Designing an antibody Fv against a DUF3592 domain

How can antibody loops match a surface where acidic and basic side chains lie beside exposed nonpolar ones? Covering the nonpolar groups can favor association, but any charge buried along the way needs a partner to replace the water it loses. This is the problem posed by a site on a DUF3592 domain-containing protein from an Acidobacteriota bacterium.

Target sequence: MQKSFFRRLVDKILRRNSEDEYRKWLLRYGRVVEGRVIDADDESLNTTTIYYCYHISNVRYESSQLLTPEQGLHRAKYFPGAAVSVRFDPRYPGRAVVE

Starting Fv: VH: QVQLQQSDAELVKPGASVKISCKASGYTFTNYAIHWAKQKPEQGLEWIGYITPYRGKTKYNEKFKGKATLTADKSSSTAYMQLNSLTSEDSAVYFCKRYNYDHWGQGTTLTVSS VL: DIQMTQSPASLSVSVGETVTITCRASENKPDYVAWYQQKQGKSPQLLVYAASNLNDGVPSRFSGSGSGTQYSLKINSLQSEDFGSYYCQHSSFNSSTFGGGTRLEIK

In silico complex, binder last:
Amino acid sequence: MQKSFFRRLVDKILRRNSEDEYRKWLLRYGRVVEGRVIDADDESLNTTTIYYCYHISNVRYESSQLLTPEQGLHRAKYFPGAAVSVRFDPRYPGRAVVE
Amino acid sequence: QVQLQQSDAELVKPGASVKISCKASGYTFTNYAIHWAKQKPEQGLEWIGYITPYRGKTKYNEKFKGKATLTADKSSSTAYMQLNSLTSEDSAVYFCKRYNYDHWGQGTTLTVSS
Amino acid sequence: DIQMTQSPASLSVSVGETVTITCRASENKPDYVAWYQQKQGKSPQLLVYAASNLNDGVPSRFSGSGSGTQYSLKINSLQSEDFGSYYCQHSSFNSSTFGGGTRLEIK
Repeated sequence: MQKSFFRRLVDKILRRNSEDEYRKWLLRYGRVVEGRVIDADDESLNTTTIYYCYHISNVRYESSQLLTPEQGLHRAKYFPGAAVSVRFDPRYPGRAVVE
Repeated sequence: QVQLQQSDAELVKPGASVKISCKASGYTFTNYAIHWAKQKPEQGLEWIGYITPYRGKTKYNEKFKGKATLTADKSSSTAYMQLNSLTSEDSAVYFCKRYNYDHWGQGTTLTVSS
Repeated sequence: DIQMTQSPASLSVSVGETVTITCRASENKPDYVAWYQQKQGKSPQLLVYAASNLNDGVPSRFSGSGSGTQYSLKINSLQSEDFGSYYCQHSSFNSSTFGGGTRLEIK
């Protein structure tokens, strides 16, 4: 039990760091497209998950993102129906972040 | 050409229920929240709640919890508001509107009388 | 929930005058404020969104301003078509509140 718990914790930390670095890479180098916030969930103790869509070459993509603390300071930008800037990885167009 | 077309005016008796429809066209229905508002004659606007058609998630003004139920049918691009246990206090014009409130339905007049 | 105190409740003014309508929010929240015009028997129409952005097709004599708890709608050089009712609205993810409204009448 203790080995399994510790390994799961380490894996979580490494995955989180990798996701943070990928977000930074996408914000700097990802291709940009206009997207739309389609839904939001704010039931997680002052955290907001947005659901959004975007189109690349007439293909619809849908994704979700937990708002960063910085984005949370400007929540009006992310209400369902709002236009947003989406940065995506051209190699894996379903992998994206919202600015 | 965004349009929100609401159902016709209703005349109903106290204690009944009514279901007002709001049919969306000219845009992708699941991309935008639909809000509802109440306006009594010579009074201001009062927010009832919203629904996001994408997942059917709802939020209500506390005053309208138990009075109003919001639903959406993605296949017909139509949002609905059901009002229960009607009294004369429910007589009003009811509007649906799209997020950013840039497009409003034409309003549905509800008259509750015996 | 945020309360929106709108003033004045009514105004009687002449064509060509400049009017200012105000809304005060009960709390300072980084959220959404909009302004609407409503003609008798019609649906409200969006004038200003996100406090200061003029909606497409709205005449430039309209302007919105404010932040925090204080918001204003200004109408320069009032025209005859500007008579009607005006509302502010605050919105968040969980709730929304309209101001009490301002009835703008011709003097």

All structures here are computed, and every binding outcome comes from scoring those models rather than from measurement. Numbering is sequential along each chain, without a standard antibody scheme. Each step mutates the current lead, initially the starting Fv, and is compared with it.

1. What does heavy-chain Y32L do in CDR-H1? Prediction: affinity decreases sharply. The tyrosine hydrogen-bonds to target R36 and lies against both R36 and G81. Leucine has neither a ring nor a polar group, and the complex can no longer be modelled with confidence. Either feature may matter, and the starting Fv remains the current lead.

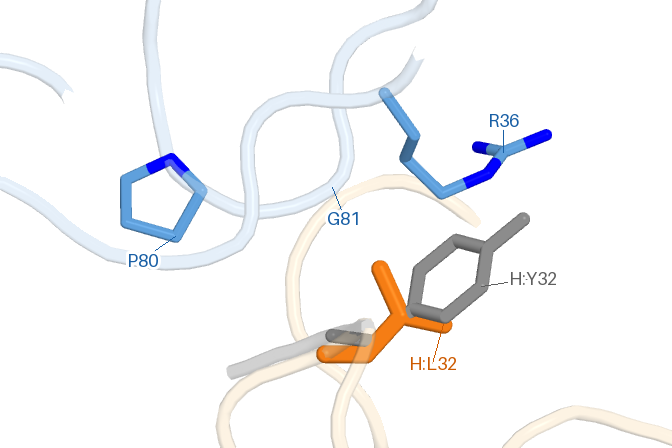
Heavy-chain Y32L near target R36, P80 and G81, with the old side chain gray, the new one orange and target residues blue. Each close-up shows one of several predicted models, with close polar atoms joined by dashes; the text goes by what most predictions agree on, which may be fewer bonds.

2. How does light-chain S92D, adding a negative charge to CDR-L3, fare? Prediction: it scores above the starting Fv and becomes the current lead. Both serine and aspartate only graze target F79. Elsewhere, heavy-chain K57 trades packing against target A40 for a hydrogen bond to its backbone. The effect may be indirect, since the local contacts do not explain it.

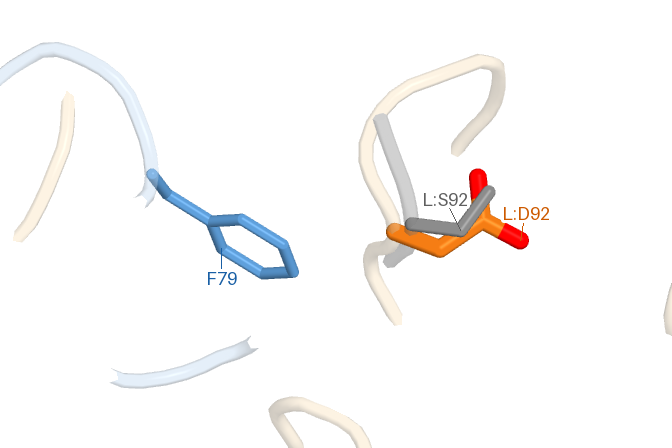
Light-chain S92D beside target F79.

3. What follows from heavy-chain K57F in CDR-H2 together with light-chain S91V in CDR-L3? Prediction: the pair makes a poorer binder and is dropped. The lysine hydrogen-bonds to the backbone of target A40 and forms a salt bridge with D41, whereas phenylalanine merely brushes D39. Heavy-chain R55 also loses its packing against target Y51. The new valine fits more closely against target F79 than serine does, but this seemingly cannot offset the lost polar bonds.

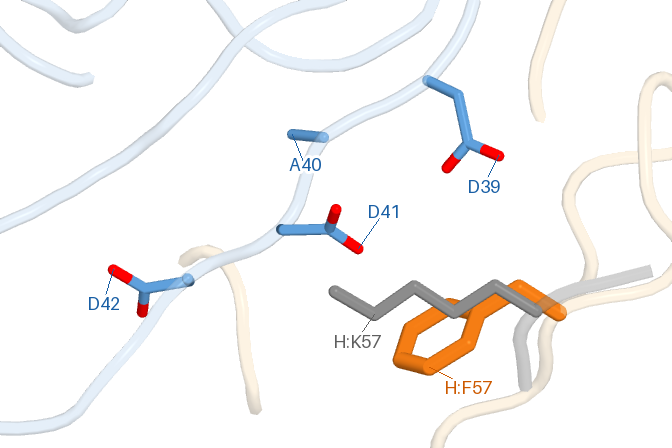
Heavy-chain K57F with target D39, A40, D41 and D42.

4. What is the effect of heavy-chain Y99T in CDR-H3? Prediction: the mutant falls far below the current lead. Tyrosine spans target F79, P80 and G81, while threonine reaches only G81. The short side chain probably leaves the nonpolar rings of F79 and P80 less well covered, so tyrosine stays.

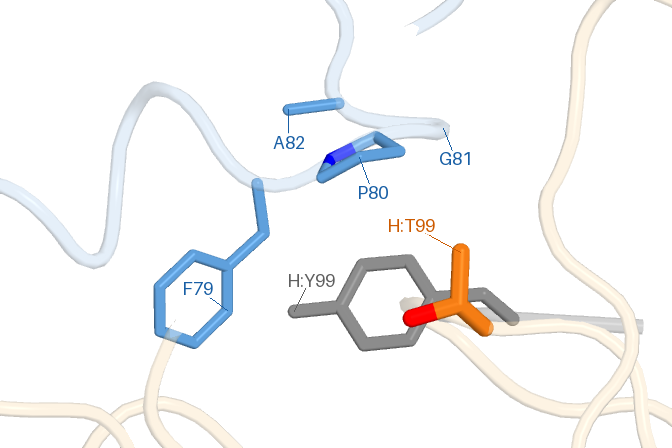
Heavy-chain Y99T with target F79, P80, G81 and A82.

5. Suppose heavy-chain T52G in CDR-H2 is combined with heavy-chain Y99F. How do they compare? Prediction: they underperform badly in silico, and neither is kept. Threonine hydrogen-bonds to target D39 and rests against D39 and P80, but glycine makes no lasting contact. Phenylalanine retains target F79 while losing P80 and G81. Both positions give up contacts, so the cost cannot be assigned to one.

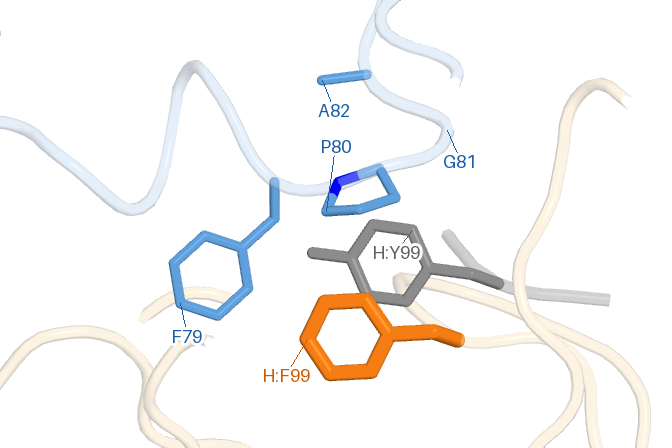
Heavy-chain Y99F with target F79, P80, G81 and A82.

6. What about heavy-chain T52V with light-chain D92P? Prediction: affinity decreases steeply, leaving the current lead in place. No reliable binding arrangement emerges. Valine has roughly threonine's shape but lacks the hydroxyl that bonds to target D39. Proline replaces a residue with only a glancing contact to target F79, yet it could distort CDR-L3. Either mutation might be responsible.

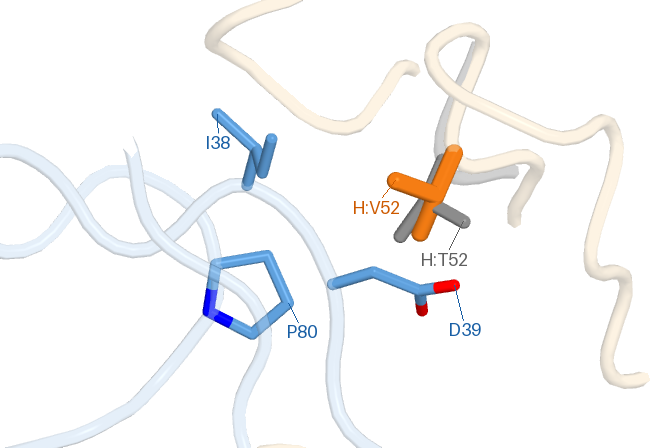
Heavy-chain T52V near target I38, D39 and P80.

7. How does an amide serve in CDR-H3, with heavy-chain Y99N? Prediction: this is a much poorer binder, and it is discarded. Like threonine, asparagine keeps target G81 but loses F79 and P80. The repeated pattern suggests that a small polar group cannot substitute for tyrosine's broad face.

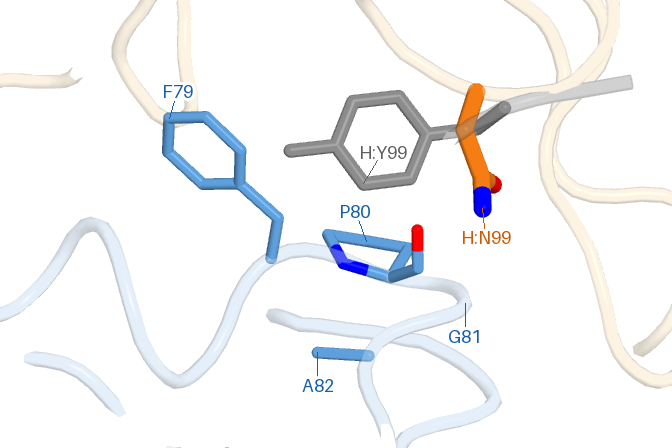
Heavy-chain Y99N with target F79, P80, G81 and A82.

8. What happens with heavy-chain A33V in CDR-H1 and light-chain F93A in CDR-L3? Prediction: the double mutant scores far below the current lead and is set aside. The phenylalanine nestles among target A40, D42, T48, R75, Y78 and F79, while heavy-chain A33 sits against target P80. The mutant's placement on the target is uncertain. Removing so well surrounded a ring is a plausible cause, although valine might also crowd P80.

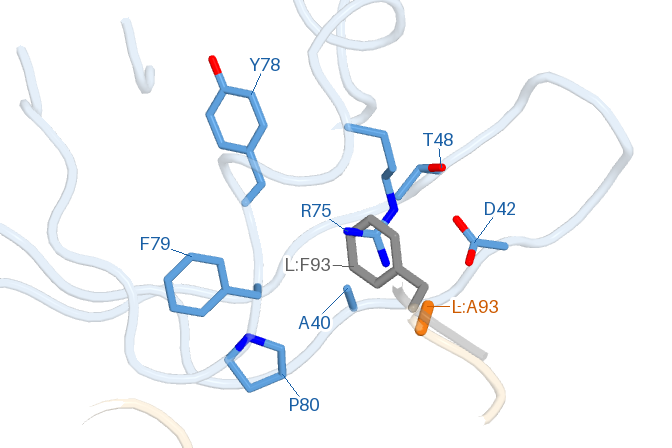
Light-chain F93A with target A40, D42, T48, R75, Y78, F79 and P80.

9. Where does heavy-chain R55V, in CDR-H2, leave the design? Prediction: affinity decreases greatly, so arginine is retained. It forms salt bridges with target D39 and D41 and lies against Y51. Valine, short and neutral, hardly reaches D39. Heavy-chain N31 gains packing against target R36, apparently too little to replace the charge pairing.

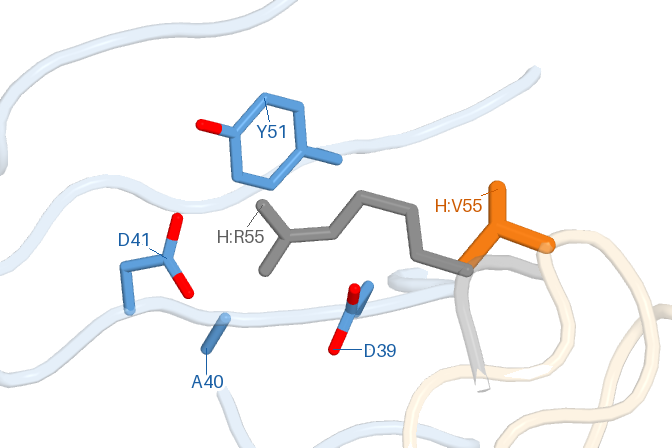
Heavy-chain R55V with target D39, A40, D41 and Y51.

10. What does a long, charged side chain do in CDR-H3, with heavy-chain Y99R? Prediction: it underperforms by a wide margin in silico and is rejected. Tyrosine covers target F79, P80 and G81, whereas the arginine mutant yields no trustworthy model of the complex. Length alone seems insufficient, and a charge may be ill suited to this largely nonpolar patch.

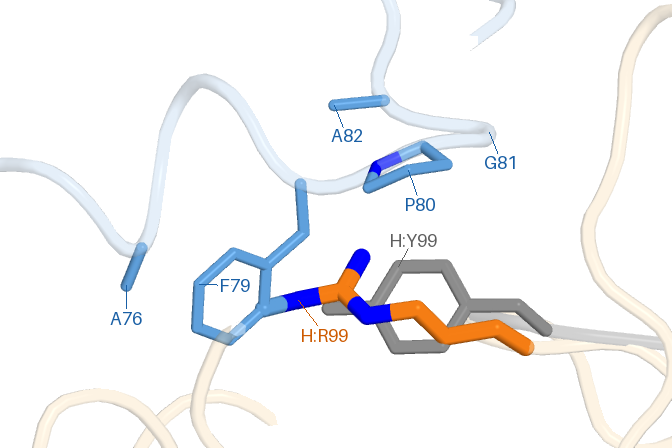
Heavy-chain Y99R near target A76, F79, P80, G81 and A82.

11. What comes of heavy-chain K57H in CDR-H2 with heavy-chain N100P in CDR-H3? Prediction: affinity increases, and both mutations join light-chain S92D in the current lead. Histidine gives up the salt bridge to target D41 but keeps the A40 backbone hydrogen bond and adds one to D39. Proline only skims target G81, where asparagine skims G81 and A82. Light-chain N94 gains a hydrogen bond to target D42, while heavy-chain Y99 loses its packing against P80. Histidine's polar ring may suit this strand in a way phenylalanine cannot, and proline may stiffen its loop, but neither is tested alone.

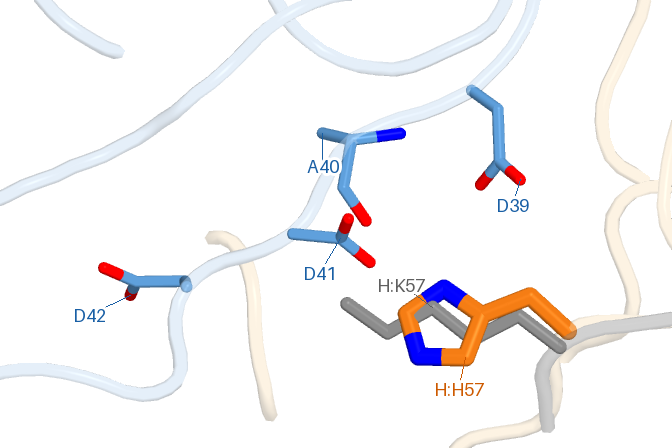
Heavy-chain K57H with target D39, A40, D41 and D42.

12. How does heavy-chain Y32D, an acid in CDR-H1, compare? Prediction: it is a far poorer binder and is not adopted. Aspartate might be expected to pair with target R36, but it scarcely meets it, and tyrosine's hydrogen bond and packing disappear. Contacts from heavy-chain A33 to target P80, heavy-chain Y99 to target A82 and light-chain N94 to target D42 also go, although heavy-chain Y54 gains target Y51. Reach and shape appear to count for more here than opposite charge.

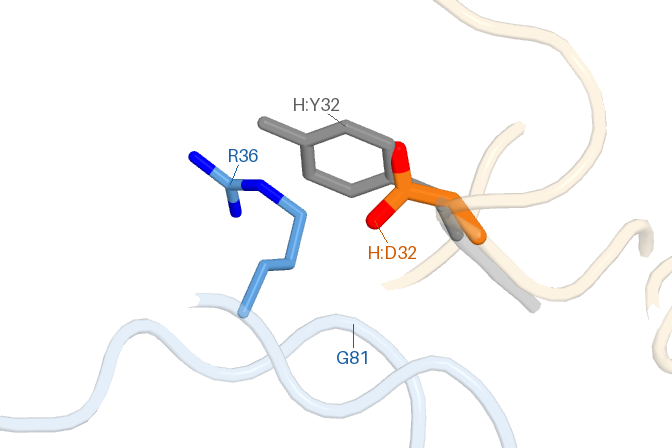
Heavy-chain Y32D with target R36 and G81.

13. What results from heavy-chain T52S plus light-chain N94Y in CDR-L3? Prediction: the pair scores far below the current lead, which stands. The original residues hydrogen-bond to target D39 and D42, respectively, and the mutant cannot be placed with confidence. Serine keeps a hydroxyl but lacks a methyl that may help pack against target P80, while tyrosine may be too bulky beside D42. Their effects cannot be separated.

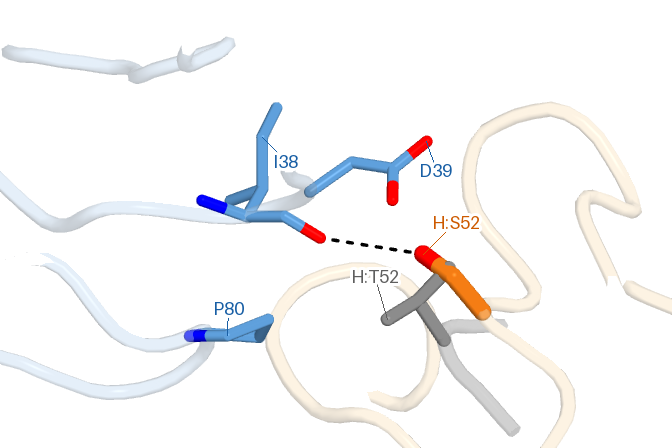
Heavy-chain T52S near target I38, D39 and P80.

14. How does heavy-chain Y32V fare alongside heavy-chain R55K? Prediction: affinity decreases markedly, and both are dropped. Valine holds no consistent contact where tyrosine engages target R36 and G81. Lysine touches target D39 and Y51 but, despite its charge, forms neither of arginine's salt bridges to D39 and D41. Arginine's forked end may be better at spanning two acids, though the lost tyrosine could explain the outcome by itself.

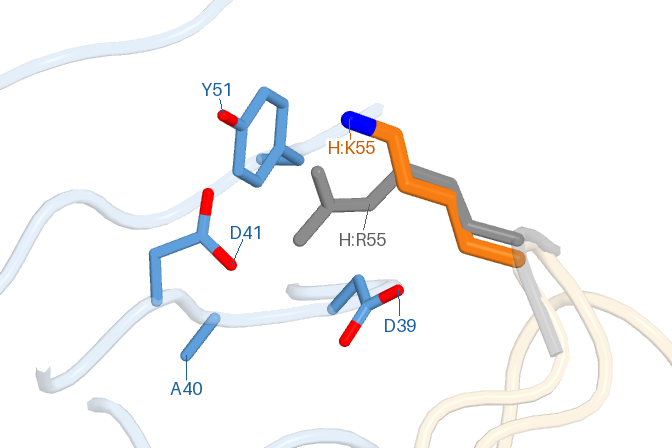
Heavy-chain R55K with target D39, A40, D41 and Y51.

15. What is the effect of removing two hydroxyls, with heavy-chain Y54F in CDR-H2 and heavy-chain Y99F? Prediction: the pair underperforms in silico and is not kept. Heavy-chain F54 still lies against target I38 and E62 and adds Y51, but cannot hydrogen-bond to E62. Heavy-chain F99 retains target F79 while losing G81 and A82, and light-chain N94 loses its bond to target D42. The decline is milder than in step 5, which hints that T52G contributes there, although the backgrounds differ.

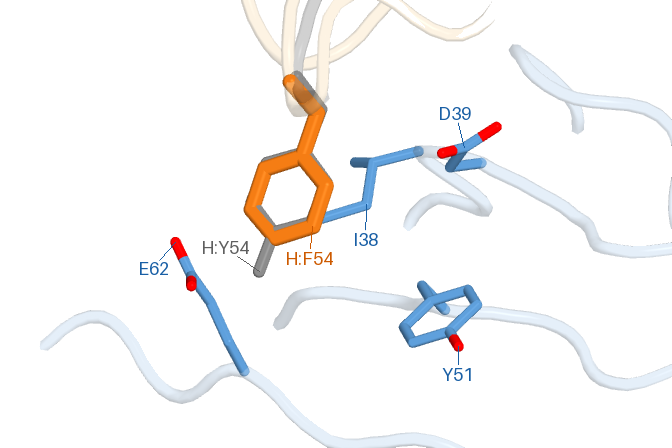
Heavy-chain Y54F with target I38, D39, Y51 and E62.

The best design overall comes from step 11 and carries light-chain S92D with heavy-chain K57H and N100P. It is a far better predicted binder than the starting Fv, and its interface is modelled with confidence.

Final Fv: VH: QVQLQQSDAELVKPGASVKISCKASGYTFTNYAIHWAKQKPEQGLEWIGYITPYRGHTKYNEKFKGKATLTADKSSSTAYMQLNSLTSEDSAVYFCKRYPYDHWGQGTTLTVSS VL: DIQMTQSPASLSVSVGETVTITCRASENKPDYVAWYQQKQGKSPQLLVYAASNLNDGVPSRFSGSGSGTQYSLKINSLQSEDFGSYYCQHSDFNSSTFGGGTRLEIK

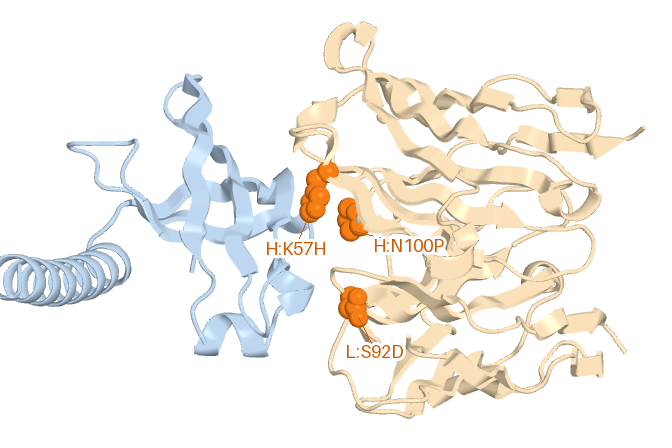
The whole final complex, with the target pale blue, the binder pale orange and side chains that differ from the start as orange spheres.

What does this target want from a binder? The predictions favor tyrosine at heavy-chain 32, against target R36 and G81, and at heavy-chain 99, over target F79, G81 and A82. Along the acidic strand they favor heavy-chain R55, bridging target D39 and D41. Single mutations support all three choices.

Paired mutations give less certain support to heavy-chain T52 and H57 as hydrogen-bond partners for target D39, and to heavy-chain Y54 for target E62. The same holds for a small heavy-chain A33 against target P80, an aromatic light-chain F93 in the hollow beside target Y78 and F79, and a compact, polar light-chain N94 at target D42. Light-chain D92 and heavy-chain P100 belong to the favored design despite little direct contact.

The predictions argue against shrinking the aromatic anchors, putting a charge in place of heavy-chain Y32 or Y99, and offering nonpolar side chains where the target's acids need hydrogen bonds or salt bridges.